Design review of a minibinder against a Brevibacillus response regulator

The surface covered by the binder on this Brevibacillus response regulator spanned several strands, the helices flanking them and the loops in between. It mixed aliphatic and aromatic side chains with polar and charged ones.

Target sequence: MSTAMLYYLAWHEDDWLDEVLDRFPEINAIVPSVKTFELLAKQRESGEVERAVLVLNAAVEQERCKEFLRLFQEHPQLSADPLYIVGLKPEEEEAWQEAYPHAKIIVITGFAVEFDYDAVLARMEIDLEGAH

The starting binder was a helical design of 67 residues: GESAEERRRARREYIAIIFAAADDGASEDVIFAIFLLFQVDDDDDSSSSVLERAQRLIDEARRRARQ

All structures and outcomes here were computed rather than measured, with binding judged from predicted complexes. Each design introduced mutations into the working design, meaning the best binder so far, and was compared with it. The starting binder had no reliable placement on the target.

1. Against the working design, the Arg11Ile variant tied on predicted affinity. The new isoleucine, in the binder's first helix, rested against target Glu26, but the starting model offered no dependable contacts for comparison. The mutation was not kept.

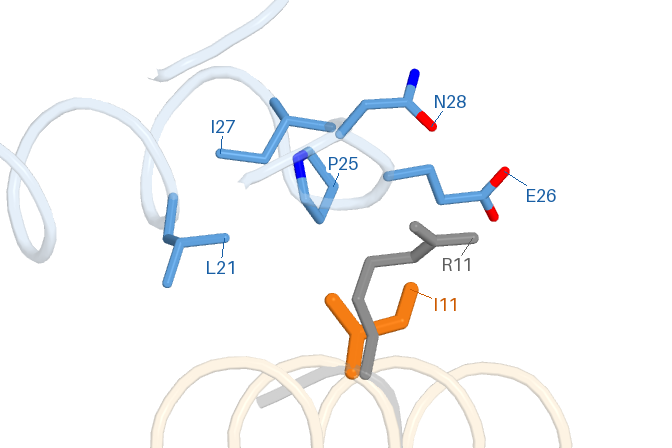
Arg11Ile near target Leu21, Pro25, Glu26 and Ile27, with the old side chain gray, the new one orange and target residues blue. Dashes in these pictures mark polar contacts in a single prediction; a bond that most other predictions lack is treated as absent in the text.

2. When Phe19Glu, Asp29Ser, Ile31Val and Phe32Arg were introduced, predicted binding weakened. Neither binder could be placed reliably. Trading aromatic rings for charges in the first and second helices may have removed useful nonpolar surface, but no contacts confirmed this.

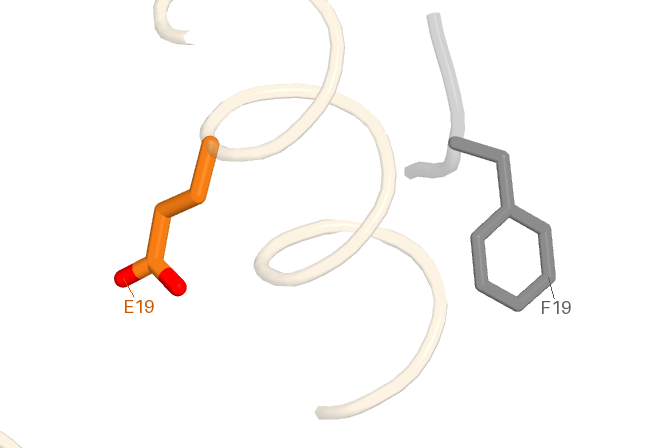
Phe19Glu, with the old binder laid onto the new pose and no target residue close enough to draw.

3. For Arg11Val, predicted affinity was essentially unaltered. A short, branched side chain replaced a long cation in the first helix, and the binder's position remained uncertain. Arg11 stayed in the working design.

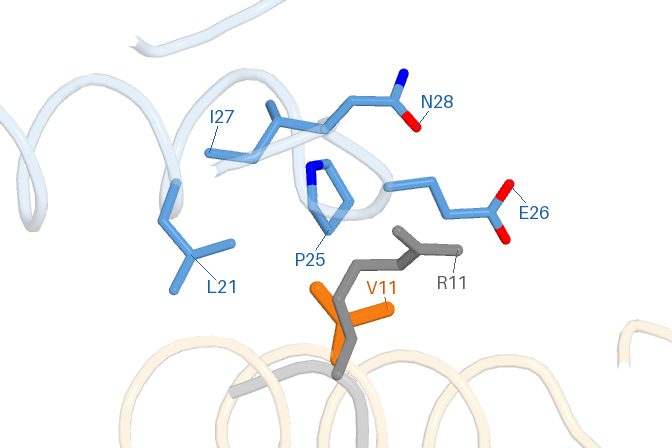
Arg11Val near target Leu21, Pro25, Glu26 and Ile27.

4. The variant with Ile31Lys, Phe35Leu and Ala65Gln was predicted to bind worse. The second helix gained a charge and lost a ring, while the third gained an amide. Without a trustworthy complex, the loss could not be traced to any of them.

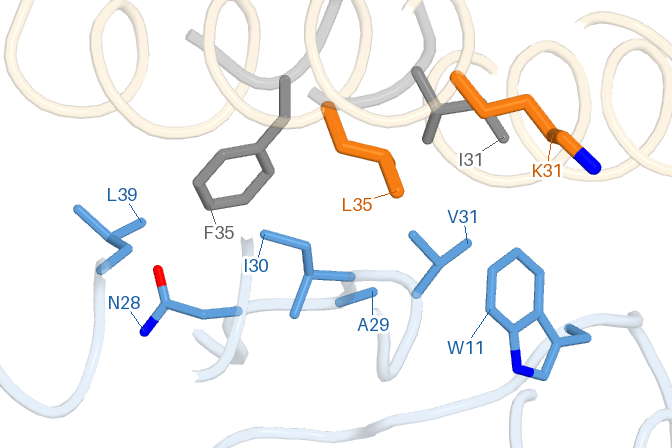
Phe35Leu and Ile31Lys near target Trp11, Ile30, Val31 and Leu39.

5. Arg8Gln, Arg11Ala, Tyr14Arg and Asp29Gly: modelled binding held steady. These mutations redistributed charge over the first and second helices without settling the binder on the target. None was carried forward.

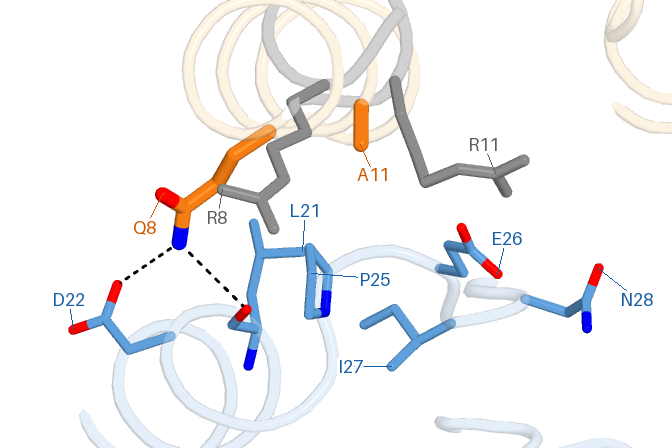
Arg11Ala and Arg8Gln near target Leu21, Asp22 and Glu26.

6. Against the working design, the Arg8Phe, Ile15Tyr and Phe35Leu variant lost on predicted affinity. Aromatic bulk was added to the first helix and taken from the second. The model was too uncertain for contacts to explain the result.

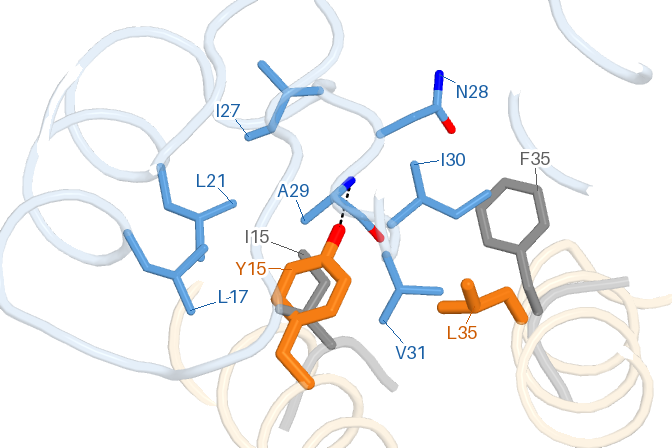
Ile15Tyr and Phe35Leu near target Leu17, Leu21, Ile27 and Ile30.

7. With Arg11Gly, Phe19Leu and Ile31Arg introduced, binding was expected to weaken. Glycine can destabilize a helix, and the other mutations removed a ring and added a charge, but no dependable interface showed which mattered. The starting binder remained the working design.

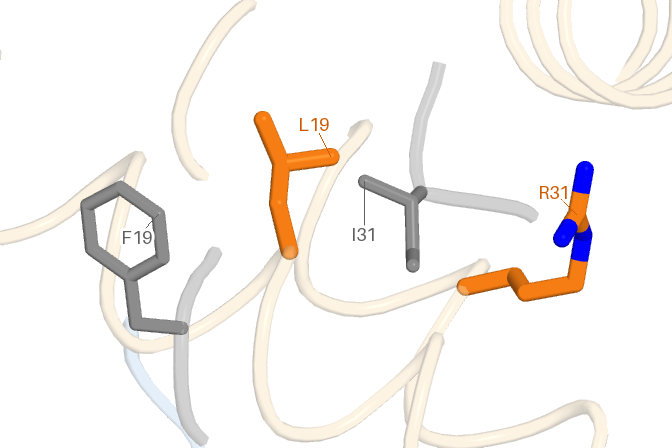
Phe19Leu and Ile31Arg, with the old binder laid onto the new pose and no target residue close enough to draw.

8. For Phe32Ile, predicted affinity improved. The previously unplaced binder now took a defined position, with Ile32 of its second helix against target Lys35. A smaller aliphatic group plausibly fitted beside the lysine's hydrocarbon stem more easily than the ring had. This became the working design.

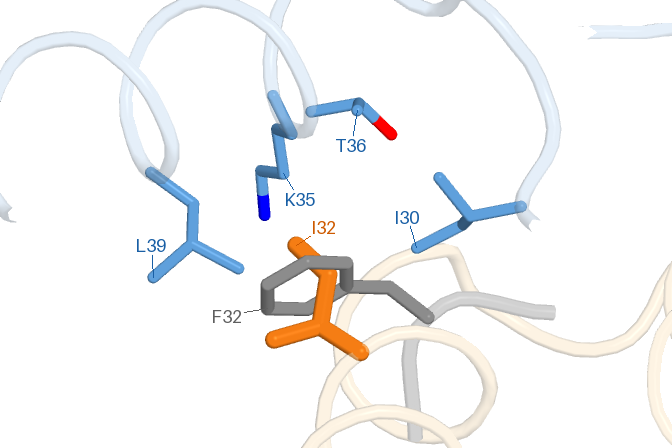
Phe32Ile near target Ile30, Lys35, Thr36 and Leu39.

9. The Glu28Asp variant was predicted to bind about as well as the working design. In the second helix, Glu28 had touched target Ser33 and Lys35, hydrogen bonded to that serine and formed a salt bridge with target Arg64. The shorter aspartate lost the serine but kept the rest, while binder Ile32 reached target Thr36. Charge seemed to matter more than length, and Glu28 stayed.

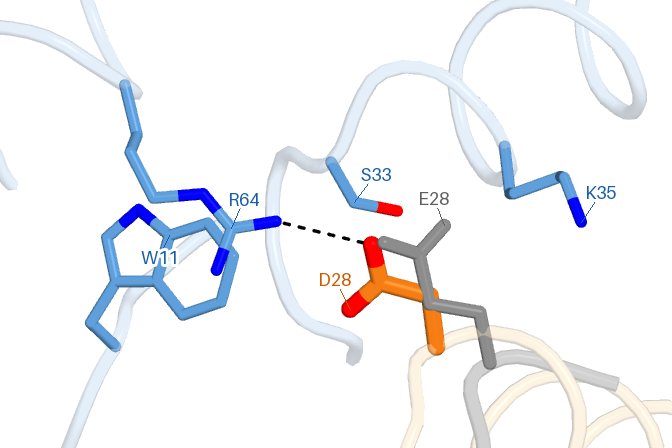
Glu28Asp near target Ser33, Lys35 and Arg64.

10. Arg11Glu, Ile15Thr and Glu28Ala: modelled binding deteriorated sharply. The binder lost its defined position. Its Arg11 had paired with target Glu26 and bonded to the target Ile27 backbone, its Ile15 had lain against target Leu17, Ile27 and Ala29, and its Glu28 had paired with target Arg64. Charge repulsion, a hydroxyl on a nonpolar patch and a missing salt bridge could each have contributed.

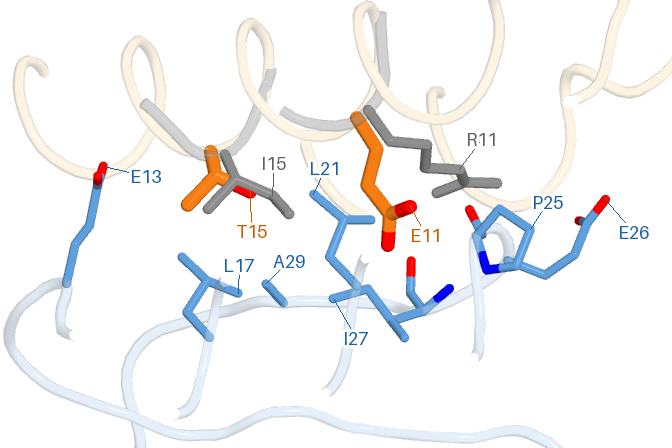
Ile15Thr and Arg11Glu, laid onto the earlier design's pose, near target Leu17, Glu26 and Ile27.

11. Against the working design, the Ala22His variant won on predicted affinity. Ala22, in the first helix, had only grazed target Val31, whereas histidine packed against both target Trp11 and Val31, suggesting that its ring filled vacant space. Binder Phe19 also gained target Ile30, and binder Ile32 gained target Thr36 and Leu39. Binder Arg7 lost its salt bridge to target Glu26, and binder Glu28 its hydrogen bond to target Ser33. His22 was carried forward.

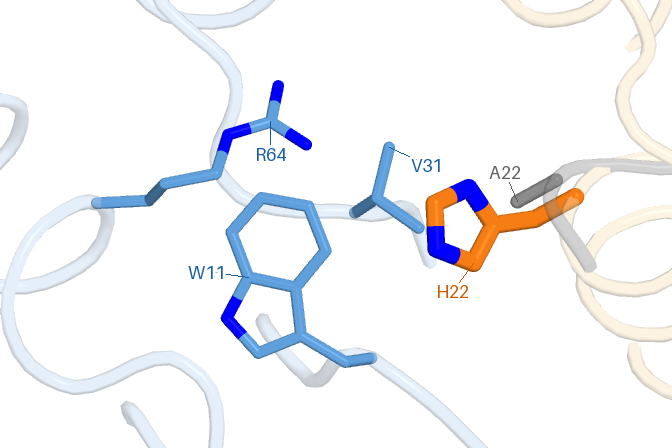
Ala22His near target Trp11, Val31 and Arg64.

12. When Arg11Ser and Glu28Arg were introduced, predicted binding weakened greatly. No reliable complex remained. Serine was probably too short to replace the hydrogen bonds from binder Arg11 to the backbone of target Pro25 and Ile27, and binder Arg28 would have faced target Arg64 with a like charge. The two effects could not be separated.

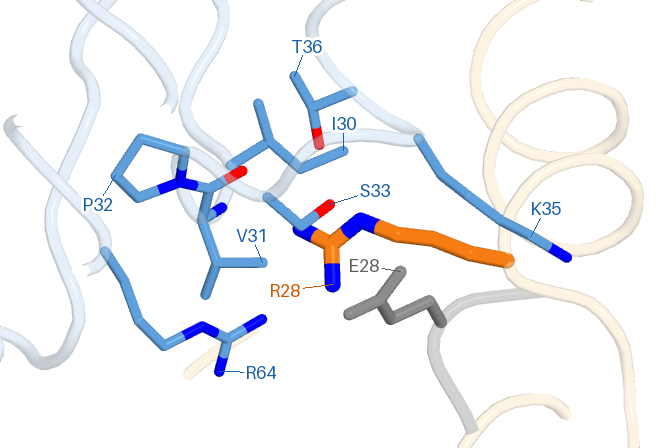
Glu28Arg, laid onto the earlier design's pose, near target Ser33, Lys35 and Arg64.

13. For Arg7Lys, Phe19Tyr, Ile32Val and Asp42Ala together, predicted affinity improved. Like the phenylalanine, binder Tyr19 lay along the target loop from Trp11 to Glu13. It gave up target Leu17 and Ala29 but added hydrogen bonds to the backbone of target Ala10 and Ile30, making its hydroxyl a plausible, though unisolated, source of the gain. Binder Val32 kept target Lys35 and Leu39 but lost Thr36, binder Lys7 just brushed target Pro25, and binder loop position 42 stayed out of steady contact. Binder Ile18 gained target Ile30 as binder Ile15 left target Leu21. All four mutations were kept.

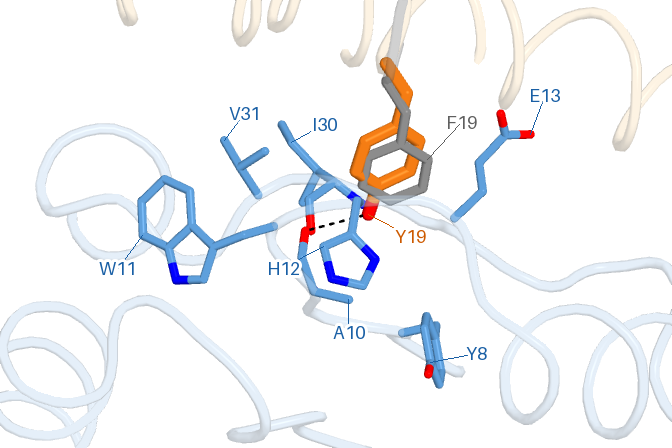
Phe19Tyr near target Ala10, Trp11, His12, Glu13 and Ile30.

14. The variant with Ala26Leu, Val40Gln and Ala65His was predicted to bind better. These positions, in a loop, the second helix and the third helix respectively, made no lasting contact with the target before or after. The contacts did not explain the gain, and all three mutations joined the working design.

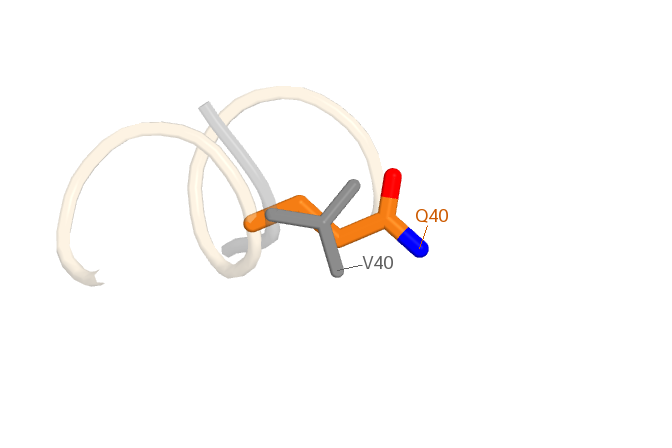
Val40Gln, with no target residue close enough to draw.

15. Ile31Pro and Phe35Leu: modelled binding improved over the working design. In the second helix, proline kept the isoleucine's contact with target Ile30. Leucine retained target Asn28 and Ile30 but gave up the ring's contacts with target Tyr7, Ala29 and Leu39, while binder Gln39 gained a hydrogen bond to target Asn28. Smaller side chains may have let the helix seat differently. Both mutations were kept, but neither could be credited alone, and Phe35Leu had also appeared in the losing designs 4 and 6.

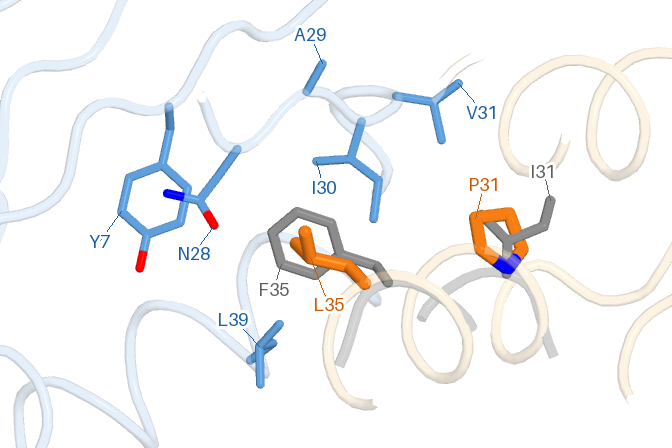
Phe35Leu and Ile31Pro near target Tyr7, Asn28, Ile30 and Leu39.

16. Against the working design, the Arg8Ala and Glu28Asp variant tied on predicted affinity. Alanine lost the arginine's contact with target Leu21, which binder Ile15 picked up while leaving target Leu17. Aspartate preserved the glutamate's contacts, including the salt bridge to target Arg64. Binder Arg8 therefore looked dispensable, though neither mutation was adopted.

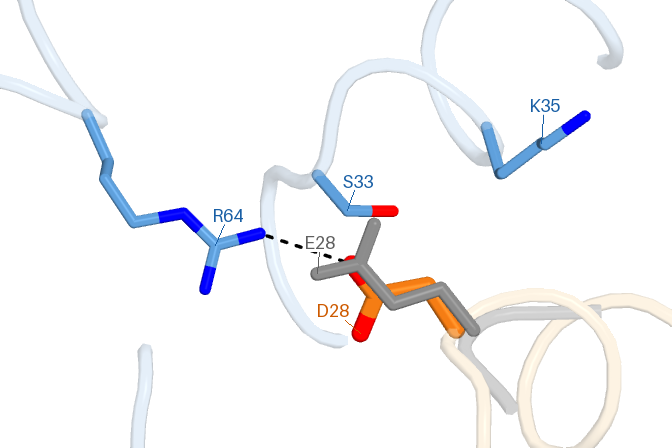
Glu28Asp near target Ser33, Lys35 and Arg64.

17. With Glu28Asp, Asp29Glu, Leu35Pro and Gln39Lys introduced, binding was expected to weaken severely. The binder could no longer be placed with confidence. Its Asp29 had paired with target Lys35, its Leu35 had covered target Asn28 and Ile30, and its Gln39 had hydrogen bonded to target Asn28 and Gln43. A proline deeper in the second helix than Pro31 may have distorted this whole face, although that was not tested alone.

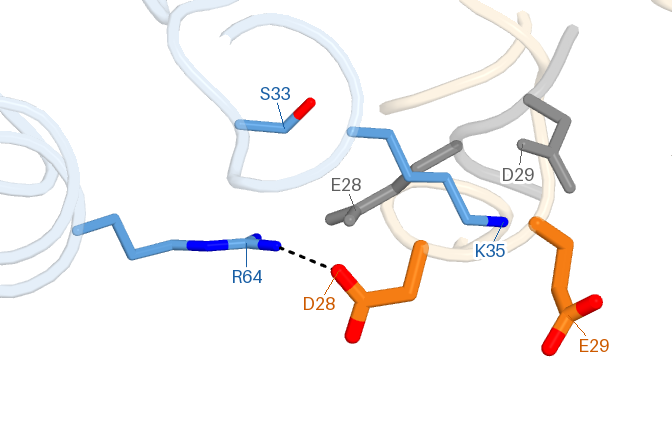
Glu28Asp and Asp29Glu near target Ser33, Lys35 and Arg64.

18. For Arg11Ile, Glu28Asp and Arg62Leu, predicted affinity was badly compromised. Binder Ile11 touched only target Leu21, losing the arginine's salt bridge to target Glu26 and its hydrogen bonds to the backbone of target Pro25 and Ile27. Binder Tyr19 also lost its bond to target Ile30. Because binder position 28 kept its contacts and position 62 had no steady ones, Arg11Ile was the likeliest cause. Its tie in design 1 may have reflected a binder with no settled interface to lose.

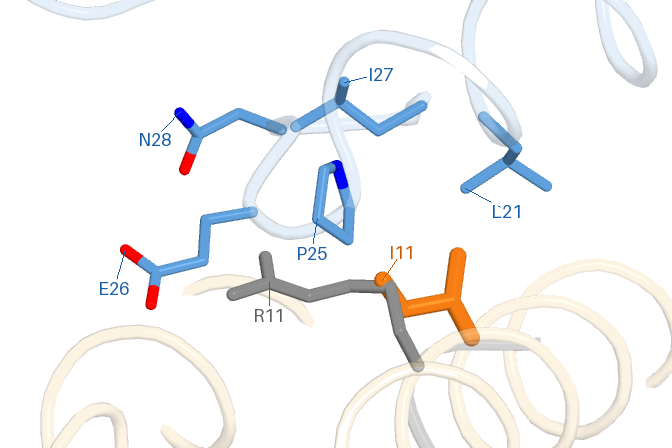
Arg11Ile near target Leu21, Pro25, Glu26 and Ile27.

Design 15 was the best overall, with a confidently modelled interface and far better predicted binding than the start. It carried Arg7Lys, Phe19Tyr, Ala22His, Ala26Leu, Ile31Pro, Phe32Val, Phe35Leu, Val40Gln, Asp42Ala and Ala65His.

Final sequence: GESAEEKRRARREYIAIIYAAHDDGLSEDVPVAILLLFQQDADDDSSSSVLERAQRLIDEARRRHRQ

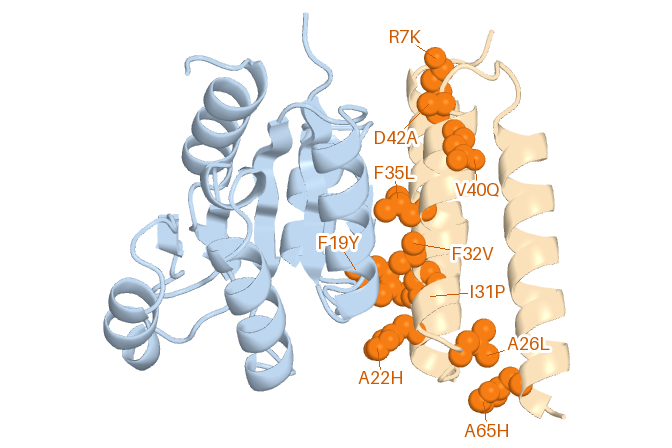
The final complex, with the target pale blue, the binder pale orange and side chains that differ from the start as orange spheres.

The predictions favored a nonpolar center around target Ile30, bordered by complementary charges. On the binder's first helix, that meant a long cation at position 11 for the target Glu26 loop, aliphatic residues at 15 and 18, a tyrosine at 19 to bond with target backbone, and a histidine ring at 22 against target Trp11. Binder Arg12 paired with target Asp18 and Asp22 but was never varied.

On the second helix, the predictions favored either acid at 28 for target Arg64, and a compact aliphatic residue at 32 beside target Lys35 and Leu39. Aspartate at 29, modest nonpolar side chains at 31 and 35, and glutamine at 39 supported that face, though none was tested alone. The changes to avoid, all inferred from combined mutations, were removing or reversing the binder's charges at 11 and 28, making 15 polar, putting charges at 19, 31 or 32, and placing proline at 35.